Redesigning a minibinder for a PTS system IIA component

The target is a Glc family PTS system IIA component from Clostridiaceae.

Target sequence: MFDLIFKKANNEVVSPVSGKVLELSEVEDEAFKSGIVGEGIAIIPEDDIIKSPIDGRLAMIFKTNHAFAVLSDDGAEILVHIGMDTVRLNGEGFTRLIEEGQNIKKGQEIIKIDRKLIESRGYSIVTPVVITNPEKEVEIKVKSGDDVKAVRDVIFKYKLK

Starting binder sequence: MRRRRRRRDRREAAERRARADERLREAGYPGAEAVLNNPRHVTFYLGNETFDGRLLDDDDDIERVREQAREVAEEVLDDDDVKVDVFIIN

Here is the predicted structure of the unmutated complex.
């Protein structure tokens, strides 16, 4: 199949926040580094507003507000995990801007973070963005050190099997 | 096609998700969060610390968590042919 006619680019995942790209192999957390949770990349945020990387439903946001999952209409499950070990902050430095269960658009503001506070407590702000579906193909569109702008830049594409 | 069935299905899915979260938290996994990807697929996200402060850090712990999560999903979805994924993240 070669001469495809584009209908819609629903398979694109954009950066949820402006910042610098870090490949998952360089993330210090073993669950993300190993790929067991999913495939994707991480962002080192340079802004305090974390946005939805795809259209869909806000299927889950942790009670501590440090991670959320968006479920697209085609079944892609995208996890955005803000920081490393940040569950231990027990919500300090994270403010949810929208409740789970809502339909959301790419670029919808989801969580406000206080990067300085998080780092002052000794926590990394490195933010994995991964597709957790077991049967998928991923095409990474960026590499470590790239600068990305929230919503503007596609960070990876996926295809569900 | 049938509007009443679709509204009932959505309501039931939300109730099943909430029950799945509660059941895993009661089993000793604080912070457990379920995602019902579709009627036959549940994803659980949870931290590596149990209620009593023990860390889930060996293969037996992980296997036990996966078995408990499967039991919860099968009960909540009333279906013994469901795909269950468990991710331990912090």
């Amino acid at each position: 199949m070669f001469d495809l006619i584009f209908k819609k680019a629903n398979n694109e995942v954009v950066s949820p926040v402006s910042g610098k790209v870090l490949e998952l192999s360089e993330v210090e957390d073993e669950a993300f580094k190993s790929g067991i949770v999913g495939e994707g990349i991480a962002i080192i945020p340079e802004d305090d507003i974390i946005k939805s990387p795809i259209d869909g439903r806000l299927a889950m946001i942790f009670k501590t507000n440090h991670a959320f999952a968006v479920l697209s209409d085609d079944g892609a499950e995208i996890l955005v995990h803000i920081g490393m070990d940040t569950v231990r902050l027990n919500g300090e430095g994270f403010t949810r801007l929208i409740e789970e269960g809502q339909n959301i658009k790419k670029g919808q503001e989801i969580i406000k973070i206080d990067r300085k506070l998080i780092e002052s407590r000794g926590y990394s702000i490195v933010t994995p963005v991964v597709i957790t579906n077991p049967e998928k193909e991923v095409e990474i569109k960026v590499k470590s050190g790239d600068d990305v702008k929230a919503v503007r830049d596609v960070i990876f594409k996926y295809k569900l099997k | 096609m049938r509007r009443r069935r679709r509204r009932r299905d959505r309501r039931e899915a939300a109730e099943r998700r909430a029950r799945a979260d509660e059941r895993l938290r009661e089993a000793g996994y604080p912070g457990a969060e379920a995602v019902l990807n579709n009627p036959r697929h549940v994803t659980f996200y949870l931290g590596n610390e149990t209620f009593d402060g023990r860390l889930l850090d060996d293969d037996d712990d992980i296997e036990r968590v996966r078995e408990q999560a499967r039991e919860v999903a099968e009960e909540v979805l009333d279906d013994d042919d469901v795909k269950v994924d468990v991710f331990i993240i912090n």

Every structure and binding outcome here comes from computation, with nothing measured in the lab.

The starting binder is our first parent sequence. E49H replaces a loop glutamate that just grazes the target's Arg88. Does binding drop?

Prediction: Yes, it drops. His49 rests against target Val87, and binder Leu55 reaches Arg88, but binder Asn37 loses a hydrogen bond to the target's backbone. Removing a negative charge near an arginine may contribute.

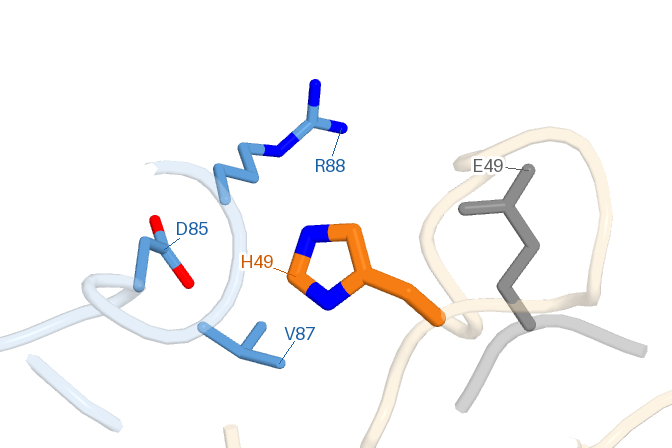
E49H near target Asp85, Val87 and Arg88, with the old side chain gray, the new one orange and target residues blue. Only one of the repeated predictions is pictured each time, with dashes for its possible hydrogen bonds; the text counts only contacts that most of the models share.

N37L replaces an asparagine in the binder's first strand that touches target Leu71 and hydrogen-bonds to Glu77 and the Gly75 backbone. What is the consequence for binding?

Prediction: Greatly reduced binding. No reliable complex emerges. Leucine is similar in size, but its side chain cannot form hydrogen bonds, which probably matters here.

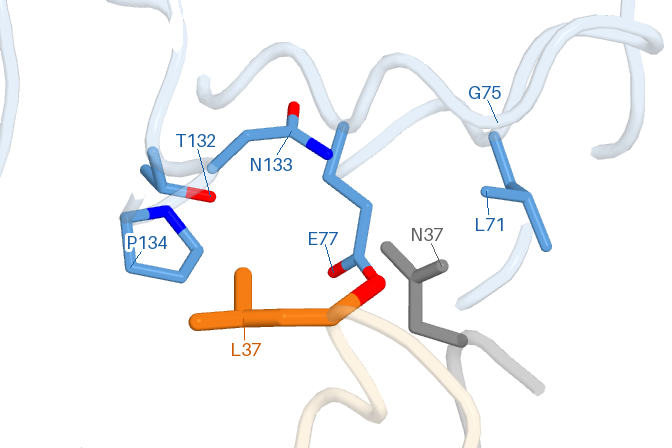
N37L with target Leu71, Gly75 and Glu77.

Consider I89L, in the third strand, where isoleucine nestles among the target's Phe32, Val37, Phe62, Leu79 and His81. Does it raise, lower or preserve binding?

Prediction: It lowers it. Leucine keeps these partners except Phe32, and neighboring binder Asn90 loses its backbone hydrogen bond to target His66. The two side chains are isomers, so this largely hydrophobic pocket seems sensitive to shape.

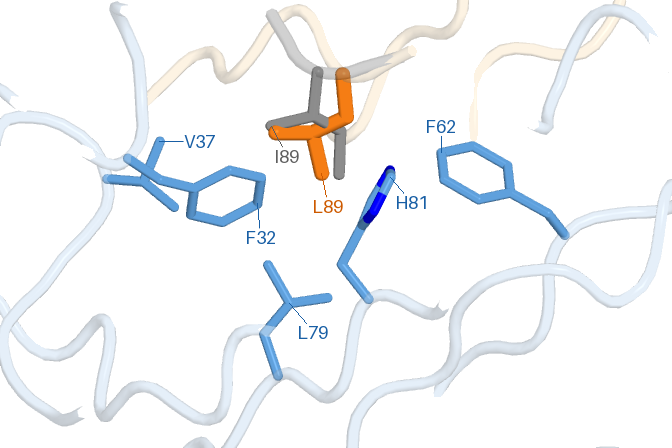
I89L among target Phe32, Val37, Phe62, Leu79 and His81.

A34L+T43N changes a first-strand alanine that brushes target Ala59 and Met60, and a second-strand threonine that lies against Glu77 and hydrogen-bonds to it. Does the pair weaken the binder's hold?

Prediction: Yes, severely, leaving no dependable binding arrangement. Leucine might crowd its surroundings, or asparagine might miss threonine's hydrogen bond, but the effects cannot be separated.

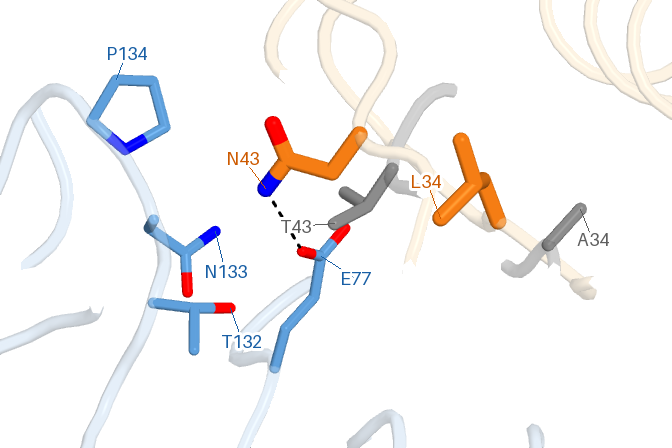
A34L+T43N near target Glu77, Thr132, Asn133 and Pro134.

Y45W replaces a second-strand tyrosine that contacts the target's Met60, Phe62 and Leu79 and hydrogen-bonds to Glu77 and Thr132. Should we expect binding to stay intact or change?

Prediction: It changes, much for the worse, and the binder cannot be placed with confidence. Tryptophan is bulkier and lacks the hydroxyl, so it probably suits neither the space nor the polar partners.

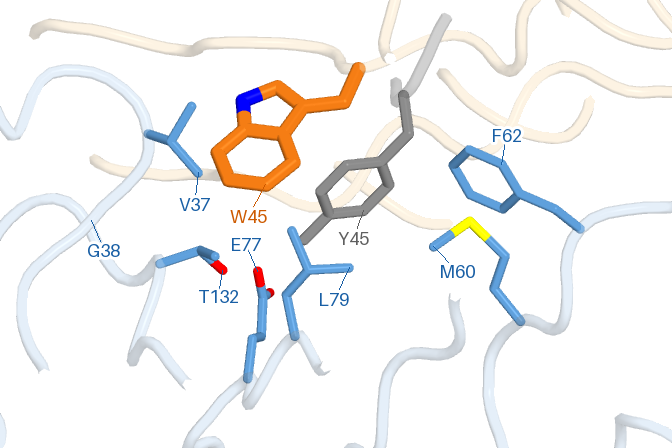
Y45W with target Met60, Phe62, Glu77, Leu79 and Thr132.

E49D shortens the loop glutamate at the fringe of target Arg88 while keeping its charge. Does this make a better binder?

Prediction: No, a far worse one, with no convincing complex. So slight a contact doesn't explain this. Since histidine also fares poorly, glutamate may matter for the loop's own shape.

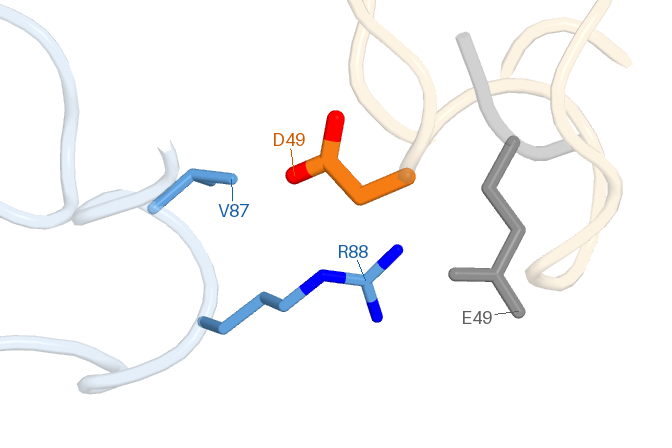
E49D laid onto the parent's pose, near target Val87 and Arg88.

T43V+I89Q replaces the threonine bonded to target Glu77 and the isoleucine in the pocket around target Phe32 and Leu79. Does binding drop?

Prediction: Yes, steeply, and the binder's position becomes uncertain. Valine removes a hydroxyl, while glutamine brings a polar amide to an oily pocket. Either could be responsible.

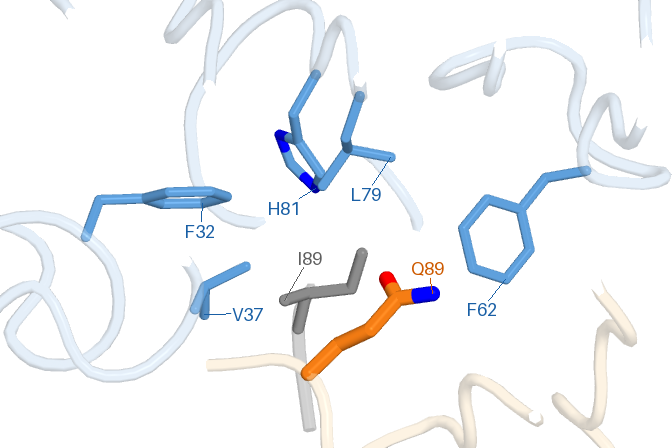
I89Q laid onto the parent's pose, among target Phe32, Val37, Phe62, Leu79 and His81.

N37L+F51P replaces the asparagine bonded to target Gly75 and Glu77, along with a loop phenylalanine that has no lasting target contact. What happens to binding?

Prediction: It is greatly reduced. Leu37 touches Glu77 without either hydrogen bond, and Pro51 stays clear of the target. Binder His41 gains a bond to Glu77 as Thr43 loses its own. N37L alone is already very damaging, so proline need not be the cause.

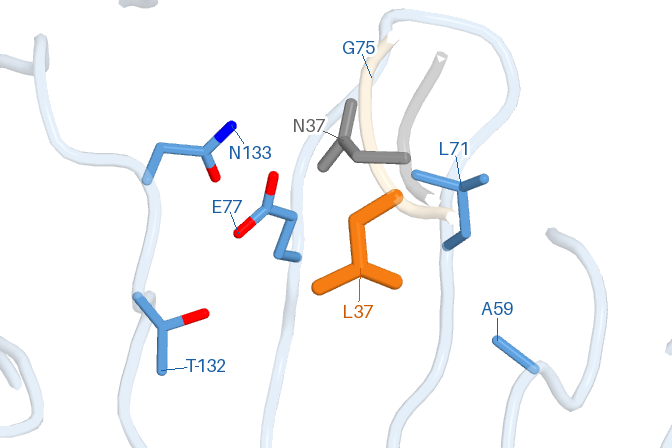
N37L with target Leu71, Gly75, Glu77 and Thr132.

Consider N48D, at a loop asparagine with no consistent target partner. Does it raise, lower or preserve binding?

Prediction: It raises it. Asp48 forms a salt bridge with target Arg88, the likely source of the gain, since aspartate adds a complementary charge with almost no change in shape. The variant becomes the parent sequence.

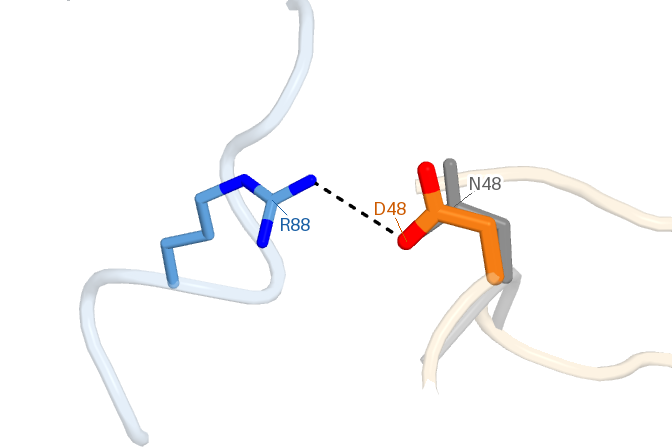
N48D beside target Arg88.

R17E reverses a charge in the first helix. The arginine bridges to target Glu100, touches Met60 and hydrogen-bonds to the Ala59 backbone, while sitting near the positive Lys63. Does the reversal loosen the hold?

Prediction: No, the hold becomes firmer. Glu17 gives up those contacts for a salt bridge with target Arg57. That pairing and relief from Lys63 apparently outweigh the losses, even with binder Asp21 and Glu33 now near the like-charged Glu100. R17E is carried forward.

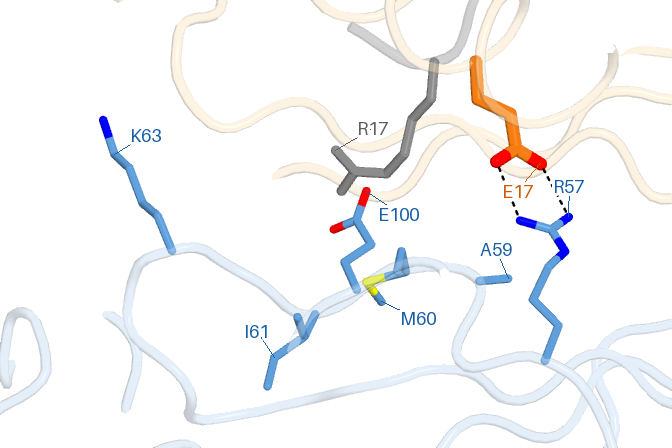
R17E with target Arg57, Ala59, Met60, Lys63 and Glu100.

R10Q+G31Y changes a first-helix arginine lying against target Arg57 and a loop glycine that only skims Phe62. Will binding stay intact or change?

Prediction: It changes for the better. Gln10 keeps the Arg57 contact without a competing positive charge and hydrogen-bonds to target Asn103. Tyr31 spreads over target Phe62, Lys63, Thr64 and Val87, surface that glycine could not cover. Either or both may help, and both join the parent sequence.

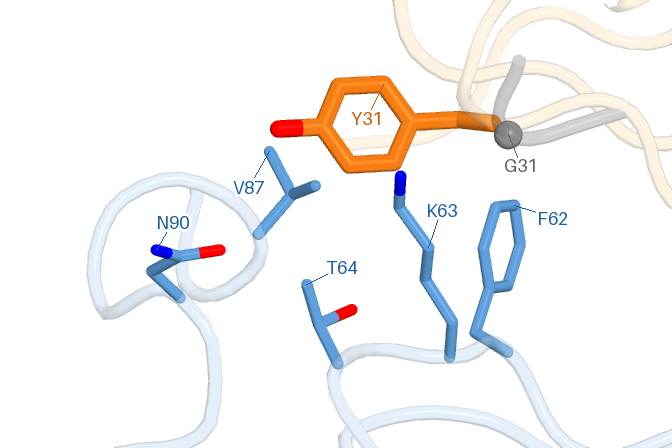
G31Y with target Phe62, Lys63, Thr64 and Val87.

D48R+F87I replaces the aspartate paired with target Arg88 and a third-strand phenylalanine resting on target Val37 and Thr132. Is the result a better binder?

Prediction: No, a much worse one. Arg48 finds no stable partner. Ile87 keeps both contacts, though binder Ile89 slips away from target Phe32. Losing the salt bridge is a plausible cause, but F87I may share the blame.

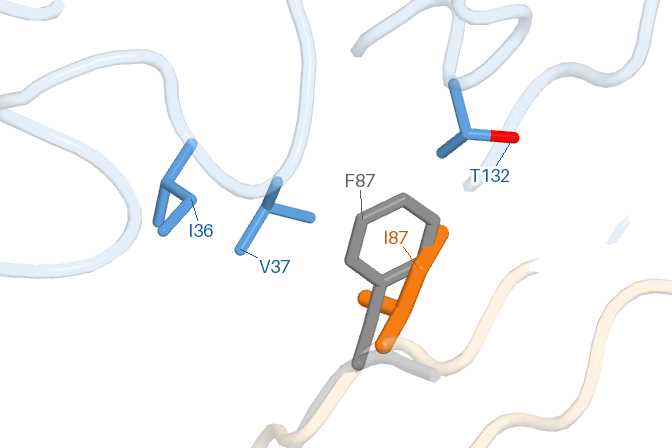
F87I with target Ile36, Val37 and Thr132.

A14M+E33N changes a first-helix alanine with no regular target contact, and a first-strand glutamate that touches target Met60 and Phe62 near the negative Glu100. Does binding drop?

Prediction: No, it climbs. Met14 reaches target Arg57 and Gly101, while Asn33 keeps the Met60 and Phe62 contacts without the charge. Added packing, reduced repulsion or both could explain it. The parent sequence takes on both replacements.

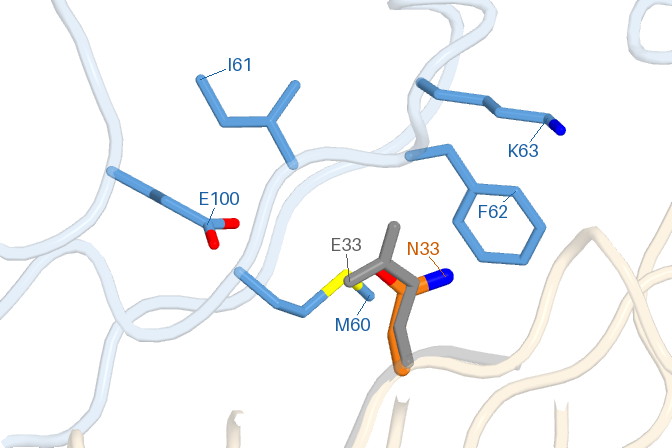
E33N with target Met60, Phe62, Lys63 and Glu100.

L36V+H41R replaces a first-strand leucine in faint contact with target Arg57 and Leu71, and a second-strand histidine against Pro134. What is the effect on binding?

Prediction: Essentially unaltered binding. Val36 stays marginal, while Arg41 keeps Pro134 and adds a salt bridge to target Glu77. That glutamate already has several hydrogen-bond partners, so another may offer little. The pair is not kept.

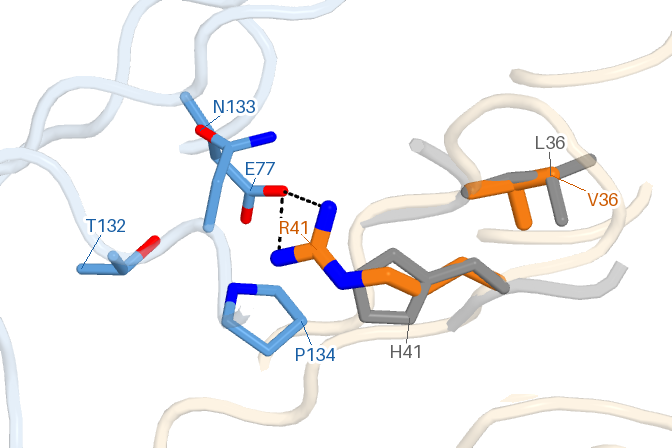
L36V+H41R near target Glu77, Thr132, Asn133 and Pro134.

Consider G47S, at a loop glycine just within reach of target Phe62. Does it raise, lower or preserve binding?

Prediction: It roughly preserves it. Ser47 meets target Val87, and salt bridges appear from binder Glu49 to Arg88 and binder Lys83 to Glu135. The contacts don't explain why no gain follows, and the parent sequence keeps its glycine.

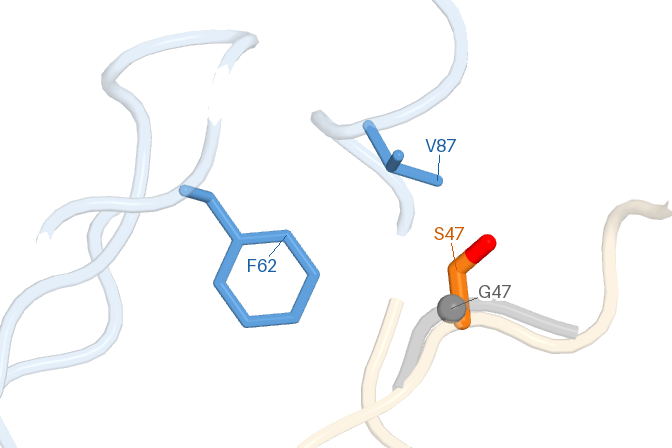
G47S near target Phe62 and Val87.

F87A removes the ring that sits against target Val37 and Thr132. Does that weaken the hold?

Prediction: Yes, the hold is reduced. Ala87 scarcely reaches Val37 and loses Thr132. A methyl group is probably too small to cover this patch.

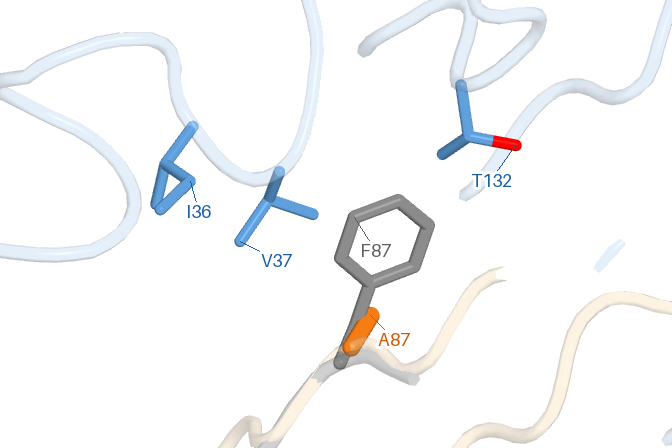
F87A with target Ile36, Val37 and Thr132.

V35L+Y45F enlarges a first-strand valine touching target Ala59, Met60 and Glu77, and strips the hydroxyl from the tyrosine bonded to Glu77 and Thr132. Should we expect binding to stay intact or change?

Prediction: It changes, sharply for the worse. Leu35 keeps its partners and adds target Leu71. Phe45 retains the hydrophobic contacts but loses both hydrogen bonds. The missing hydroxyl is a likely cause, consistent with Y45W, although crowding by leucine cannot be excluded.

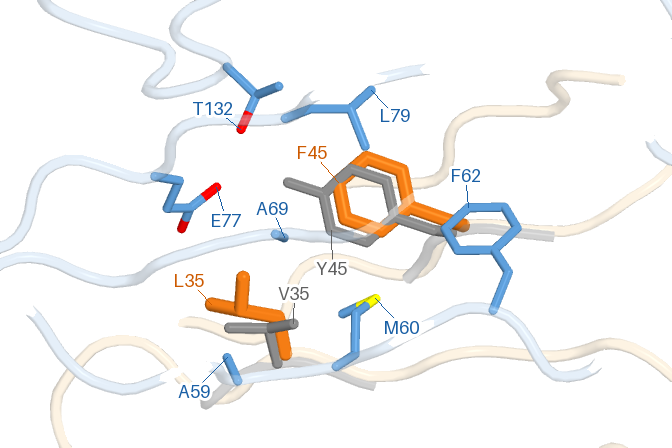
V35L+Y45F with target Ala59, Met60, Phe62, Glu77, Leu79 and Thr132.

F87H puts a smaller, more polar ring in place of the phenylalanine on target Val37 and Thr132. Does it make a better binder?

Prediction: No, it's about the same. His87 keeps Val37 but not Thr132. Set beside the alanine variant, this suggests that covering Val37 matters more, and that a flat ring suffices. Phe87 stays.

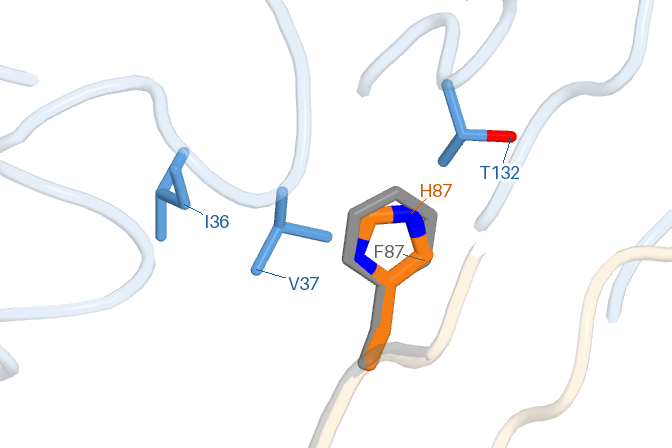
F87H with target Ile36, Val37 and Thr132.

The best design overall carries R10Q+A14M+R17E+G31Y+E33N+N48D. It is predicted to bind far better than the starting binder, with a confidently modelled interface.

Final binder sequence: MRRRRRRRDQREAMEREARADERLREAGYPYANAVLNNPRHVTFYLGDETFDGRLLDDDDDIERVREQAREVAEEVLDDDDVKVDVFIIN

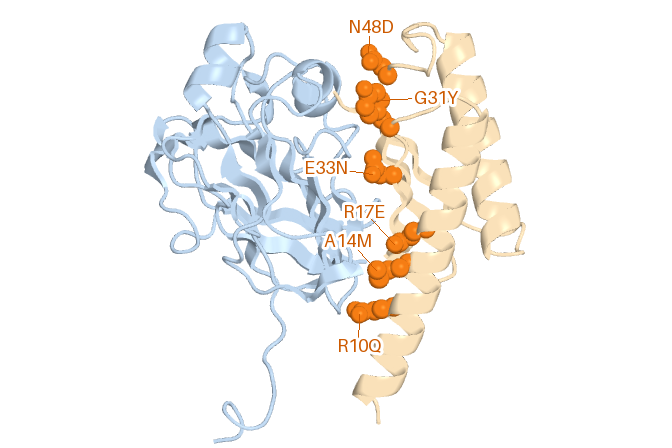
The final complex, with the target pale blue, the binder pale orange and side chains that differ from the start as orange spheres.

The predictions favor keeping the binder's central strand contacts. Ile89 suits the pocket formed by target Phe32, Val37, Phe62, Leu79 and His81, where even leucine does worse. Tyr45 offers a ring for target Met60, Phe62 and Leu79 and a hydroxyl for Glu77 and Thr132. Asn37 and Thr43 also hydrogen-bond to Glu77, with Val35 fitting alongside, while the backbone of the terminal Asn90 bonds to target His66 and the Asp85 to Val87 stretch. At binder position 87, either phenylalanine or histidine covers target Val37.

The predicted gains lie around this core. Acidic side chains at binder positions 48 and 17 complement target Arg88 and Arg57. Neutral amides at 10 and 33 avoid like charges, and larger side chains at 14 and 31 cover more surface, though these are supported only as the pairs R10Q+G31Y and A14M+E33N.

The predictions argue against leucine at binder position 37, tryptophan at 45, alanine at 87, and histidine or aspartate at 49. More tentatively, they disfavor losing the hydroxyls at 43 and 45, a polar residue at 89, and a positive charge at 48, near the target's Arg88.